A binder for this site on the Escherichia coli IstB-like ATP-binding domain-containing protein faced a problem of mixed chemistry. Along an extended, mostly helical surface, nonpolar side chains that favor burial lay among charged and polar ones that need water or a suitable partner.

Target sequence: MMNHLYEQLTALKLTGFRDALKKQLAQPGTYQELGFEERLSLLTAEELTCRENRKAERLIKHARFRLNAELSKLDYRNNRGLDRALIRSLSQSRFT

Starting binder: SEQIKEIREILAIIREAIKSAKKLIDTITSLANSISSSTPSAKAIADNAKNKAKVAKAKLDEIEEEADAVDEGLDAIEKSS

The two are predicted to dock like this:
Amino acid sequence: MMNHLYEQLTALKLTGFRDALKKQLAQPGTYQELGFEERLSLLTAEELTCRENRKAERLIKHARFRLNAELSKLDYRNNRGLDRALIRSLSQSRFT
Amino acid sequence: SEQIKEIREILAIIREAIKSAKKLIDTITSLANSISSSTPSAKAIADNAKNKAKVAKAKLDEIEEEADAVDEGLDAIEKSS
């Protein structure tokens, strides 16, 4: 029964919902005192969180790639004497 | 220069991603506040959600601080030219 539901959630691209449901069922004492609507709201919130995190992660990753390319273009002639700490900071930014 | 302008545009993209993620953190906090606190289980769930929101916000603040540092470095370059 539950394996079919998990396969359906995966097919619908609701993997955050699926994983949150697995966690709720693994902790029945914690969650069974909540109402159905509260449990469902936690599942949908987790799915929305997963989608926004993946979207933000992809946007930041793409931006970092472009940033490194543009920093390479800055490093010519007059930039050789520029603040090396600034250039290092720009190239070593940790966005994840 | 054109390179500096391009870098500031890239930073704007990062800041917009941070802003979008912070809106979701507010949604999680609102959900946590709407959960009944009459039982230890409901309070534990709400507290856990608020703690996760706090950790996520701190990580986003760290990224925003790194973007601010890059902007300050670019300002210094422009003032030197």

All structures and effects described here came from computation, and none from experiment. The starting design, an 81-residue helical minibinder, had no reliably predicted position on the target.

## Step 1: S41G

When S41G was introduced, the predicted complex was about as tight as before. The new glycine, in the binder's loop, made a backbone hydrogen bond to target Glu33, but the starting design stayed.

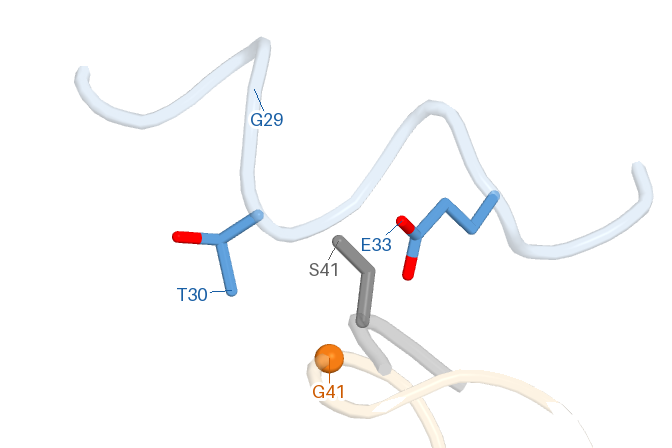
S41G near target Gly29, Thr30 and Glu33, with the old side chain gray, the new one orange and target residues blue. Dashes in these pictures mark polar contacts in a single prediction; the description keeps to bonds found in a majority of the models.

## Step 2: L24F and I77V

The L24F/I77V variant's predicted binding paralleled that of the starting design. Phe24, in the binder's first helix, lay against target Leu48, Thr49 and Glu52, while Val77, in its second, met target Asn79 and Gly81. Neither replacement was kept.

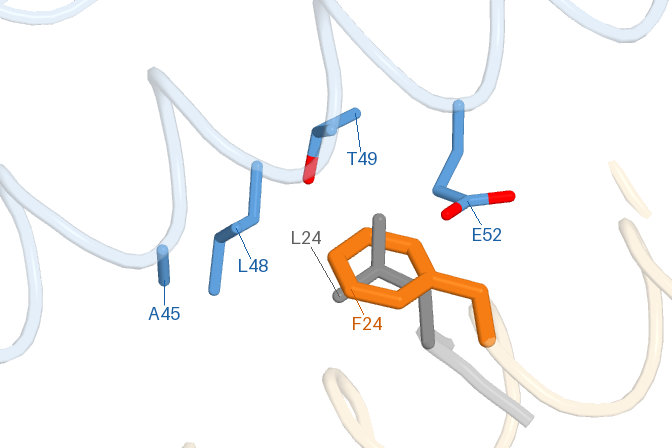
L24F with target Ala45, Leu48, Thr49 and Glu52.

## Step 3: I10K

The modelled interaction between the target and the I10K variant suffered. The replacement put a charge at a nonpolar first-helix position, but neither design docked reliably, so contacts could not explain the loss. It was dropped.

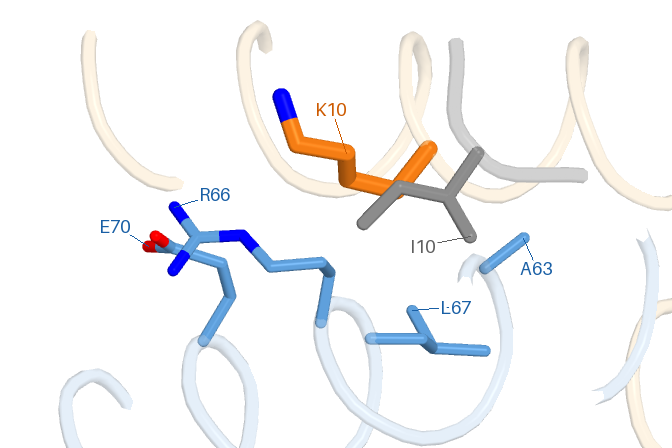
I10K with target Ala63, Arg66, Leu67 and Glu70.

## Step 4: E6D and I45R

For E6D with I45R, the computed outcome was negative for binding. One replacement shortened a first-helix acid, and the other added a charge to the second helix. Placement remained too uncertain to assign a cause, and both were discarded.

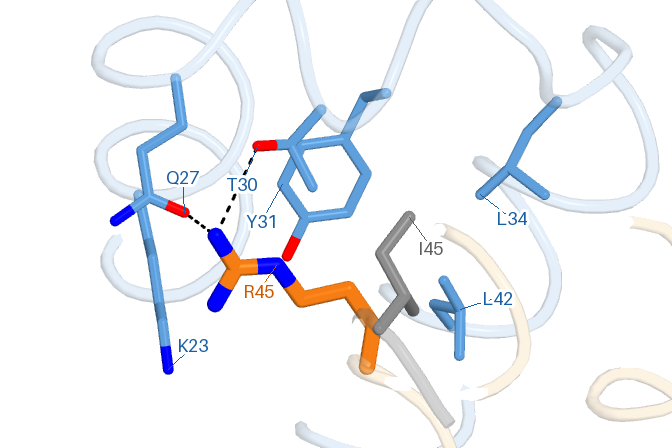
I45R with target Lys23, Gln27, Thr30, Tyr31, Leu34 and Leu42.

## Step 5: E6R and I45V

The E6R/I45V variant's predicted engagement with the target intensified, making it the best design so far. The binder now had a defined position, with Arg6 forming a salt bridge to target Glu70 and Val45 resting against target Tyr31. Reversing the charge plausibly helped, since glutamate or aspartate there would repel Glu70, although neither replacement was tested alone.

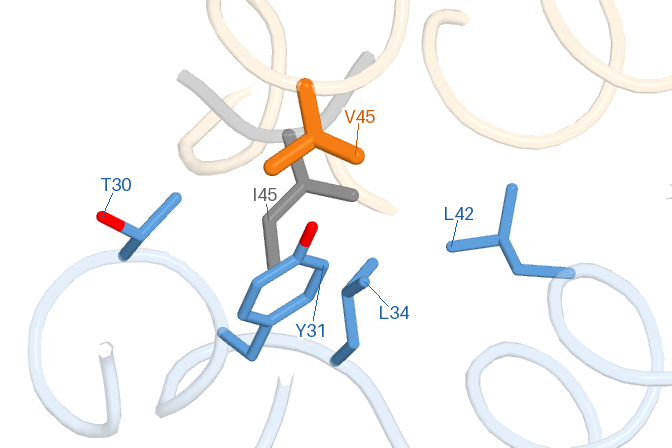
I45V with target Thr30, Tyr31, Leu34 and Leu42.

## Step 6: R6K, L11A and A17R

Together, R6K, L11A and A17R seemed to hurt predicted binding badly, and were rejected. The binder no longer docked reliably. Previously, Arg6 had paired with target Glu70, Leu11 had grazed target Leu67, and Ala17 had nestled against target Leu59 and Ile60. Lysine preserved the charge at position 6, so a bulky arginine facing the leucine and isoleucine was a likelier, though unproven, culprit.

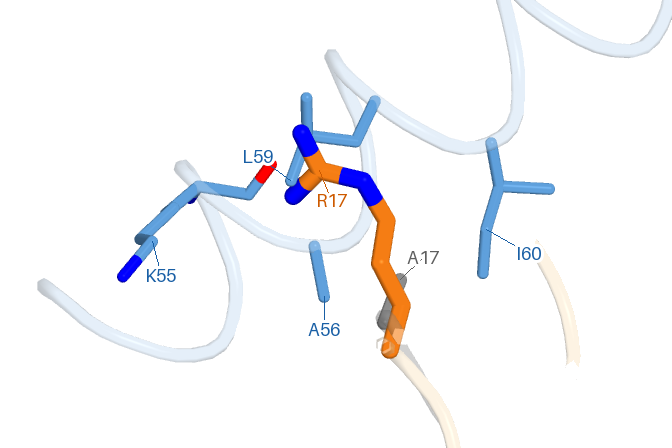
A17R, laid onto the earlier design's pose, with target Lys55, Ala56, Leu59 and Ile60.

## Step 7: I4F and I10P

When I4F and I10P were introduced, the predicted complex was tighter, and both were carried forward. Ile4 had made no lasting contact, whereas the larger Phe4 reached target Leu74, a suitable nonpolar partner. Pro10 kept isoleucine's contacts with target Ala63, Arg66 and Leu67 but lost Glu70. Binder Glu9 gained a salt bridge to target Arg66, and binder Ile14 met target Ile60. Proline usually strains a helix, and its own contribution was not isolated.

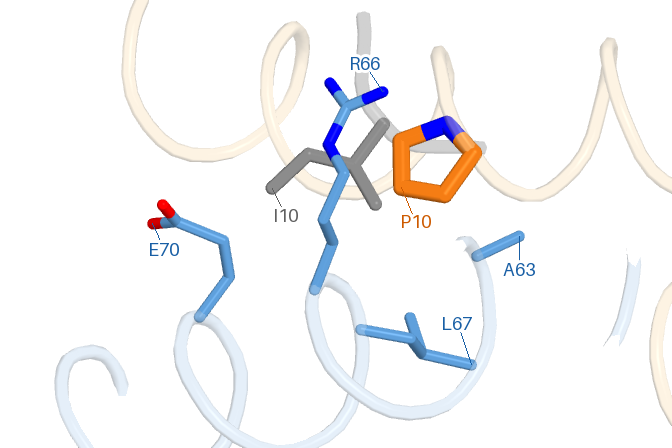
I10P with target Ala63, Arg66, Leu67 and Glu70.

## Step 8: S41G

On this background, the S41G variant's predicted binding roughly matched the best design so far. Ser41 had hydrogen-bonded to target Glu33, which glycine only brushed, so that bond appeared dispensable. Serine stayed.

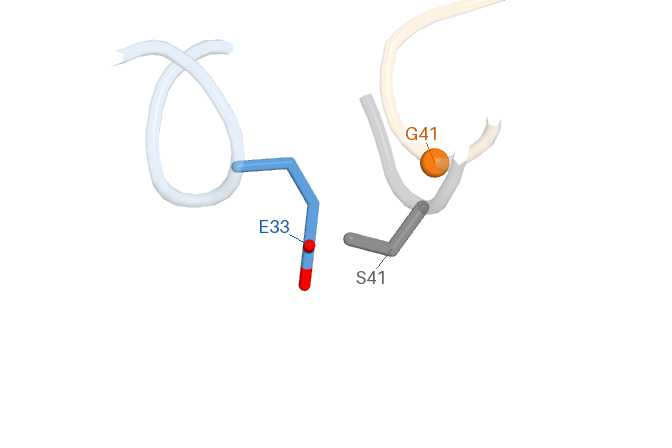
S41G beside target Glu33.

## Step 9: F4W and S20T

The modelled interaction between the target and the F4W/S20T variant suffered, and neither replacement was retained. Trp4 covered target Leu74 as phenylalanine had, without finding another partner. Thr20 lost serine's hydrogen bond to target Glu52, and the backbone bond from binder Ala21 to that glutamate also disappeared. Threonine's extra methyl may have disturbed this polar arrangement.

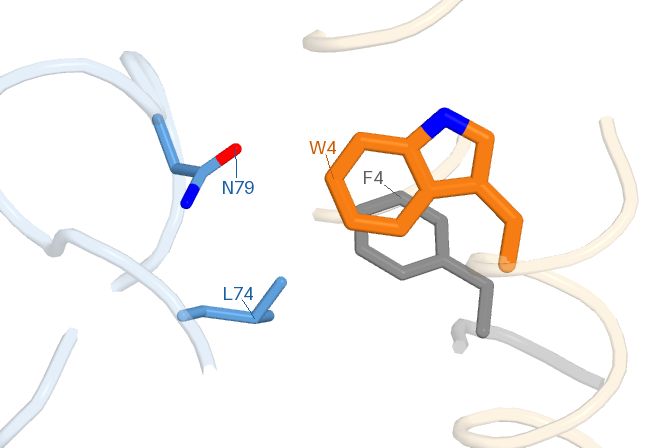
F4W with target Leu74 and Asn79.

## Step 10: A21K

For A21K, the computed outcome was negative for binding, and alanine stayed. Lys21 traded the backbone bond to target Glu52 for a salt bridge with Glu57, contact with Ala56 and a hydrogen bond to the Thr96 backbone. However, binder Ile7, Ile14 and Ala17 lost target Leu71, Ile60 and Leu59, respectively. The new polar contacts apparently did not repay the lost nonpolar packing.

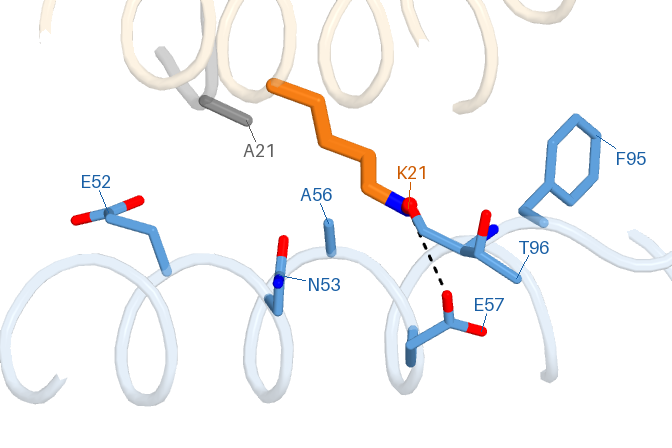
A21K with target Glu52, Asn53, Ala56, Glu57, Phe95 and Thr96.

## Step 11: S20H and G73V

The S20H/G73V variant's predicted engagement with the target faded, and it was set aside. Val73 reached target Leu82 from the second helix, where glycine had made no steady contact. His20, however, found no partner, and the hydrogen bonds from binder positions 20 and 21 to target Glu52 again vanished, possibly outweighing that gain.

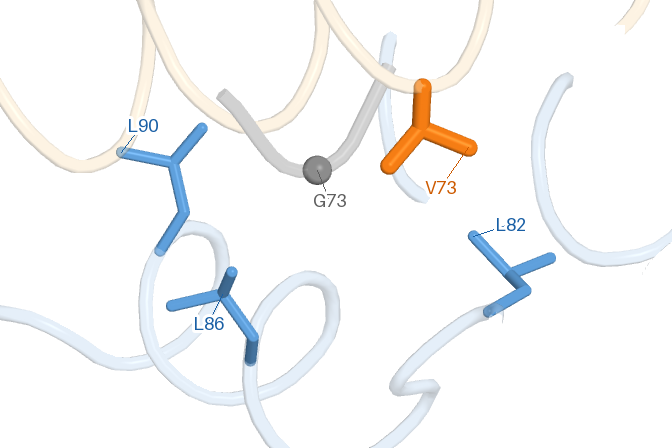
G73V with target Leu82, Leu86 and Leu90.

## Step 12: A56R

A56R seemed to help predicted binding, and joined the best design so far. Alanine on the binder's second helix had made no lasting contact, whereas arginine lay against target Asn53 and hydrogen-bonded to it. Its length and hydrogen-bond donors probably suited this polar patch. Binder Thr39 also gained a bond to target Glu33, although binder Ser38 lost one to target Glu38.

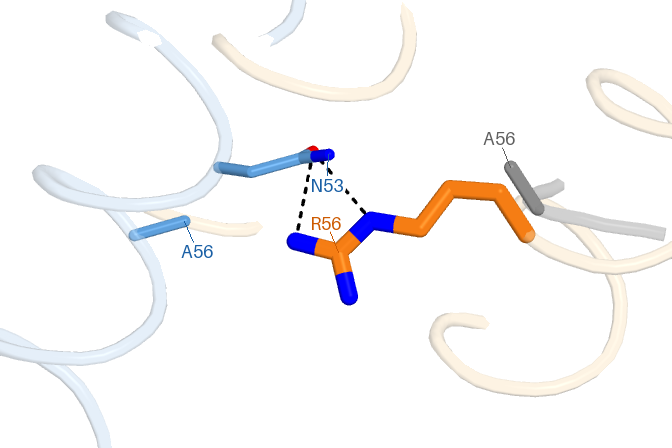
A56R with target Asn53 and Ala56.

## Step 13: P10G and L24Y

When P10G and L24Y were introduced, the predicted complex was far weaker, and both were discarded. Gly10 only skimmed target Ala63 and Leu67 and lost Arg66, all of which proline had packed against. Tyr24 kept leucine's partners, target Leu48 and Glu52, but binder Ala21 lost its hold on Glu52. Removing the side chain at position 10 was a plausible cause, though tyrosine may have contributed.

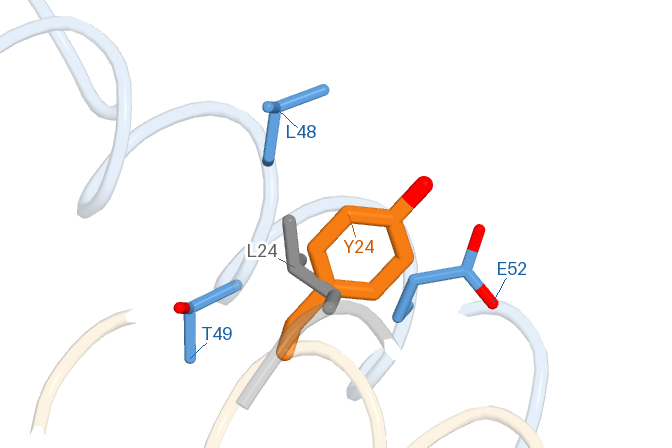
L24Y with target Leu48, Thr49 and Glu52.

## Step 14: E9N, I18M and L31M

The E9N/I18M/L31M variant's predicted binding fell short of the best design so far, which stayed. Both methionines extended the first helix's contacts, Met18 to target Ile60 and Phe95, and Met31 to target Leu42 as well as Ser41. Neutral Asn9, however, gave up the salt bridge to target Arg66, while binder Ile7, Ile13 and Ile14 each lost packing. Those losses probably outweighed the additions.

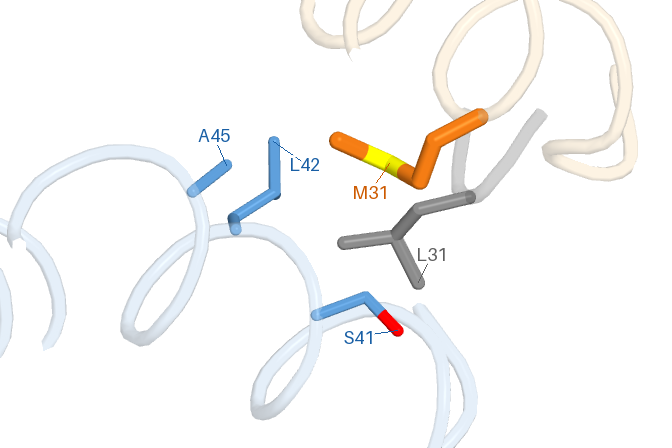
L31M with target Ser41, Leu42 and Ala45.

## Step 15: A21N, I35T and A44K

The modelled interaction between the target and the A21N/I35T/A44K variant suffered, so it was dropped. Asn21 left target Glu52 to bond with Asn53 and touch Ala56, and the previously idle position 44 gained a hydrogen bond to target Thr30. Thr35 lost isoleucine's contacts with target Leu34 and Leu42, and the binder shifted. A smaller, polar side chain may have served those leucines poorly.

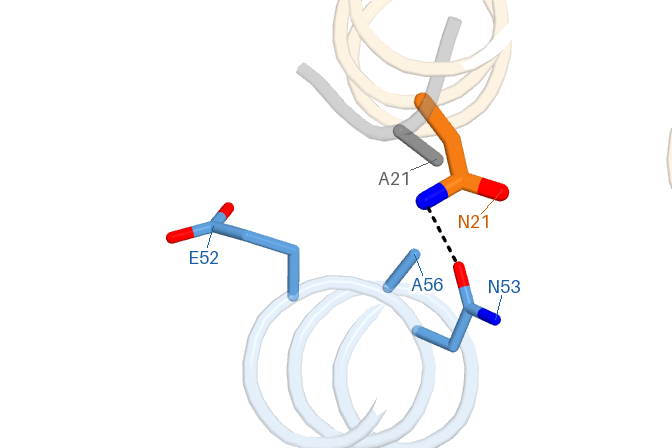
A21N with target Glu52, Asn53 and Ala56.

## Step 16: A21N, L24H and S41G

For A21N with L24H and S41G, the computed outcome was positive for binding, and all were carried forward. Asn21 again bonded to target Asn53. His24 kept leucine's contacts with target Leu48 and Glu52 and added hydrogen bonds to the side chain and backbone of Thr49, as a compact polar ring can. Gly41 largely withdrew from target Thr30 and Glu33, and binder Ser20 lost its bond to Glu52, evidently a tolerable loss here. Since S41G alone had been neutral and A21N had appeared in a weaker variant, histidine was a plausible contributor, but was never isolated.

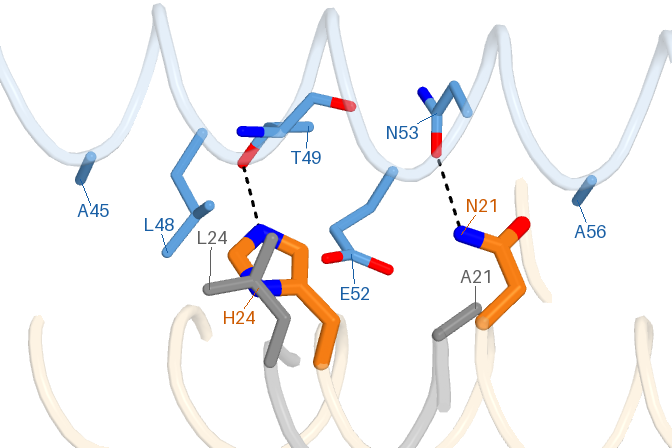
L24H and A21N with target Ala45, Leu48, Thr49, Glu52, Asn53 and Ala56.

## Step 17: K23R, A44K and G73K

The K23R/A44K/G73K variant's predicted engagement remained about steady, and it was not adopted. Binder position 23 still had no lasting partner. Lys44 merely brushed target Gln27 and Thr30, and Lys73 did likewise at target Leu82 and Leu86, which offered its charge nothing to pair with.

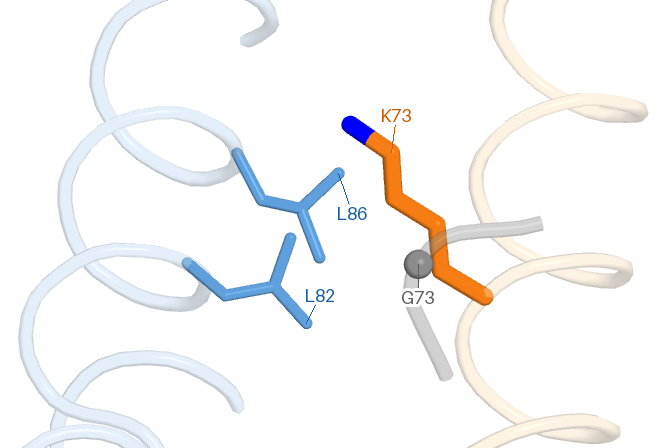
G73K with target Leu82 and Leu86.

## The resulting design

The best design overall came from step 16 and carried I4F, E6R, I10P, A21N, L24H, S41G, I45V and A56R. Its interface was modelled with confidence, and its predicted binding was far better than the starting design's.

Final binder: SEQFKRIREPLAIIREAIKSNKKHIDTITSLANSISSSTPGAKAVADNAKNKAKVRKAKLDEIEEEADAVDEGLDAIEKSS

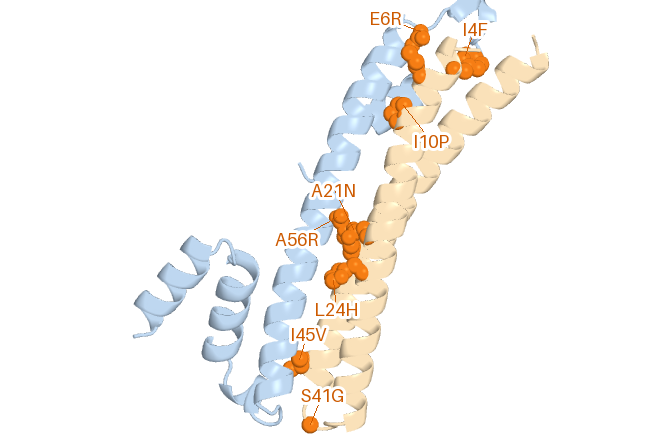
The whole final complex, with the target pale blue, the binder pale orange and side chains that differ from the start as orange spheres.

The predictions favored a long nonpolar face on the binder's first helix. Phe4 and Ile7 covered target Leu74 and its neighbors, Pro10 sat against Ala63 and Leu67, Ile14 met Ile60, a small Ala17 fitted against Leu59, and Ile35 reached Leu42. On the second helix, Val45 met target Tyr31, and Leu74 and Ile77 met target Leu82.

Beside this packing, they favored matched polar partners: binder Arg6 for target Glu70, Glu9 for Arg66, Asn21 for Asn53, His24 for Thr49, and Arg56 for Asn53 and, in the final model, Glu57. Only A56R improved the prediction as a lone replacement.

The models argued against lysine at binder position 10 or 21 and, less directly, against glycine at 10, arginine at 17 or 45, anything larger than serine at 20, and threonine at 35. Positions 23, 41, 44 and 73 showed little to gain from the replacements tried. Added contacts generally failed to improve predicted binding when they came at the expense of the first helix's nonpolar packing.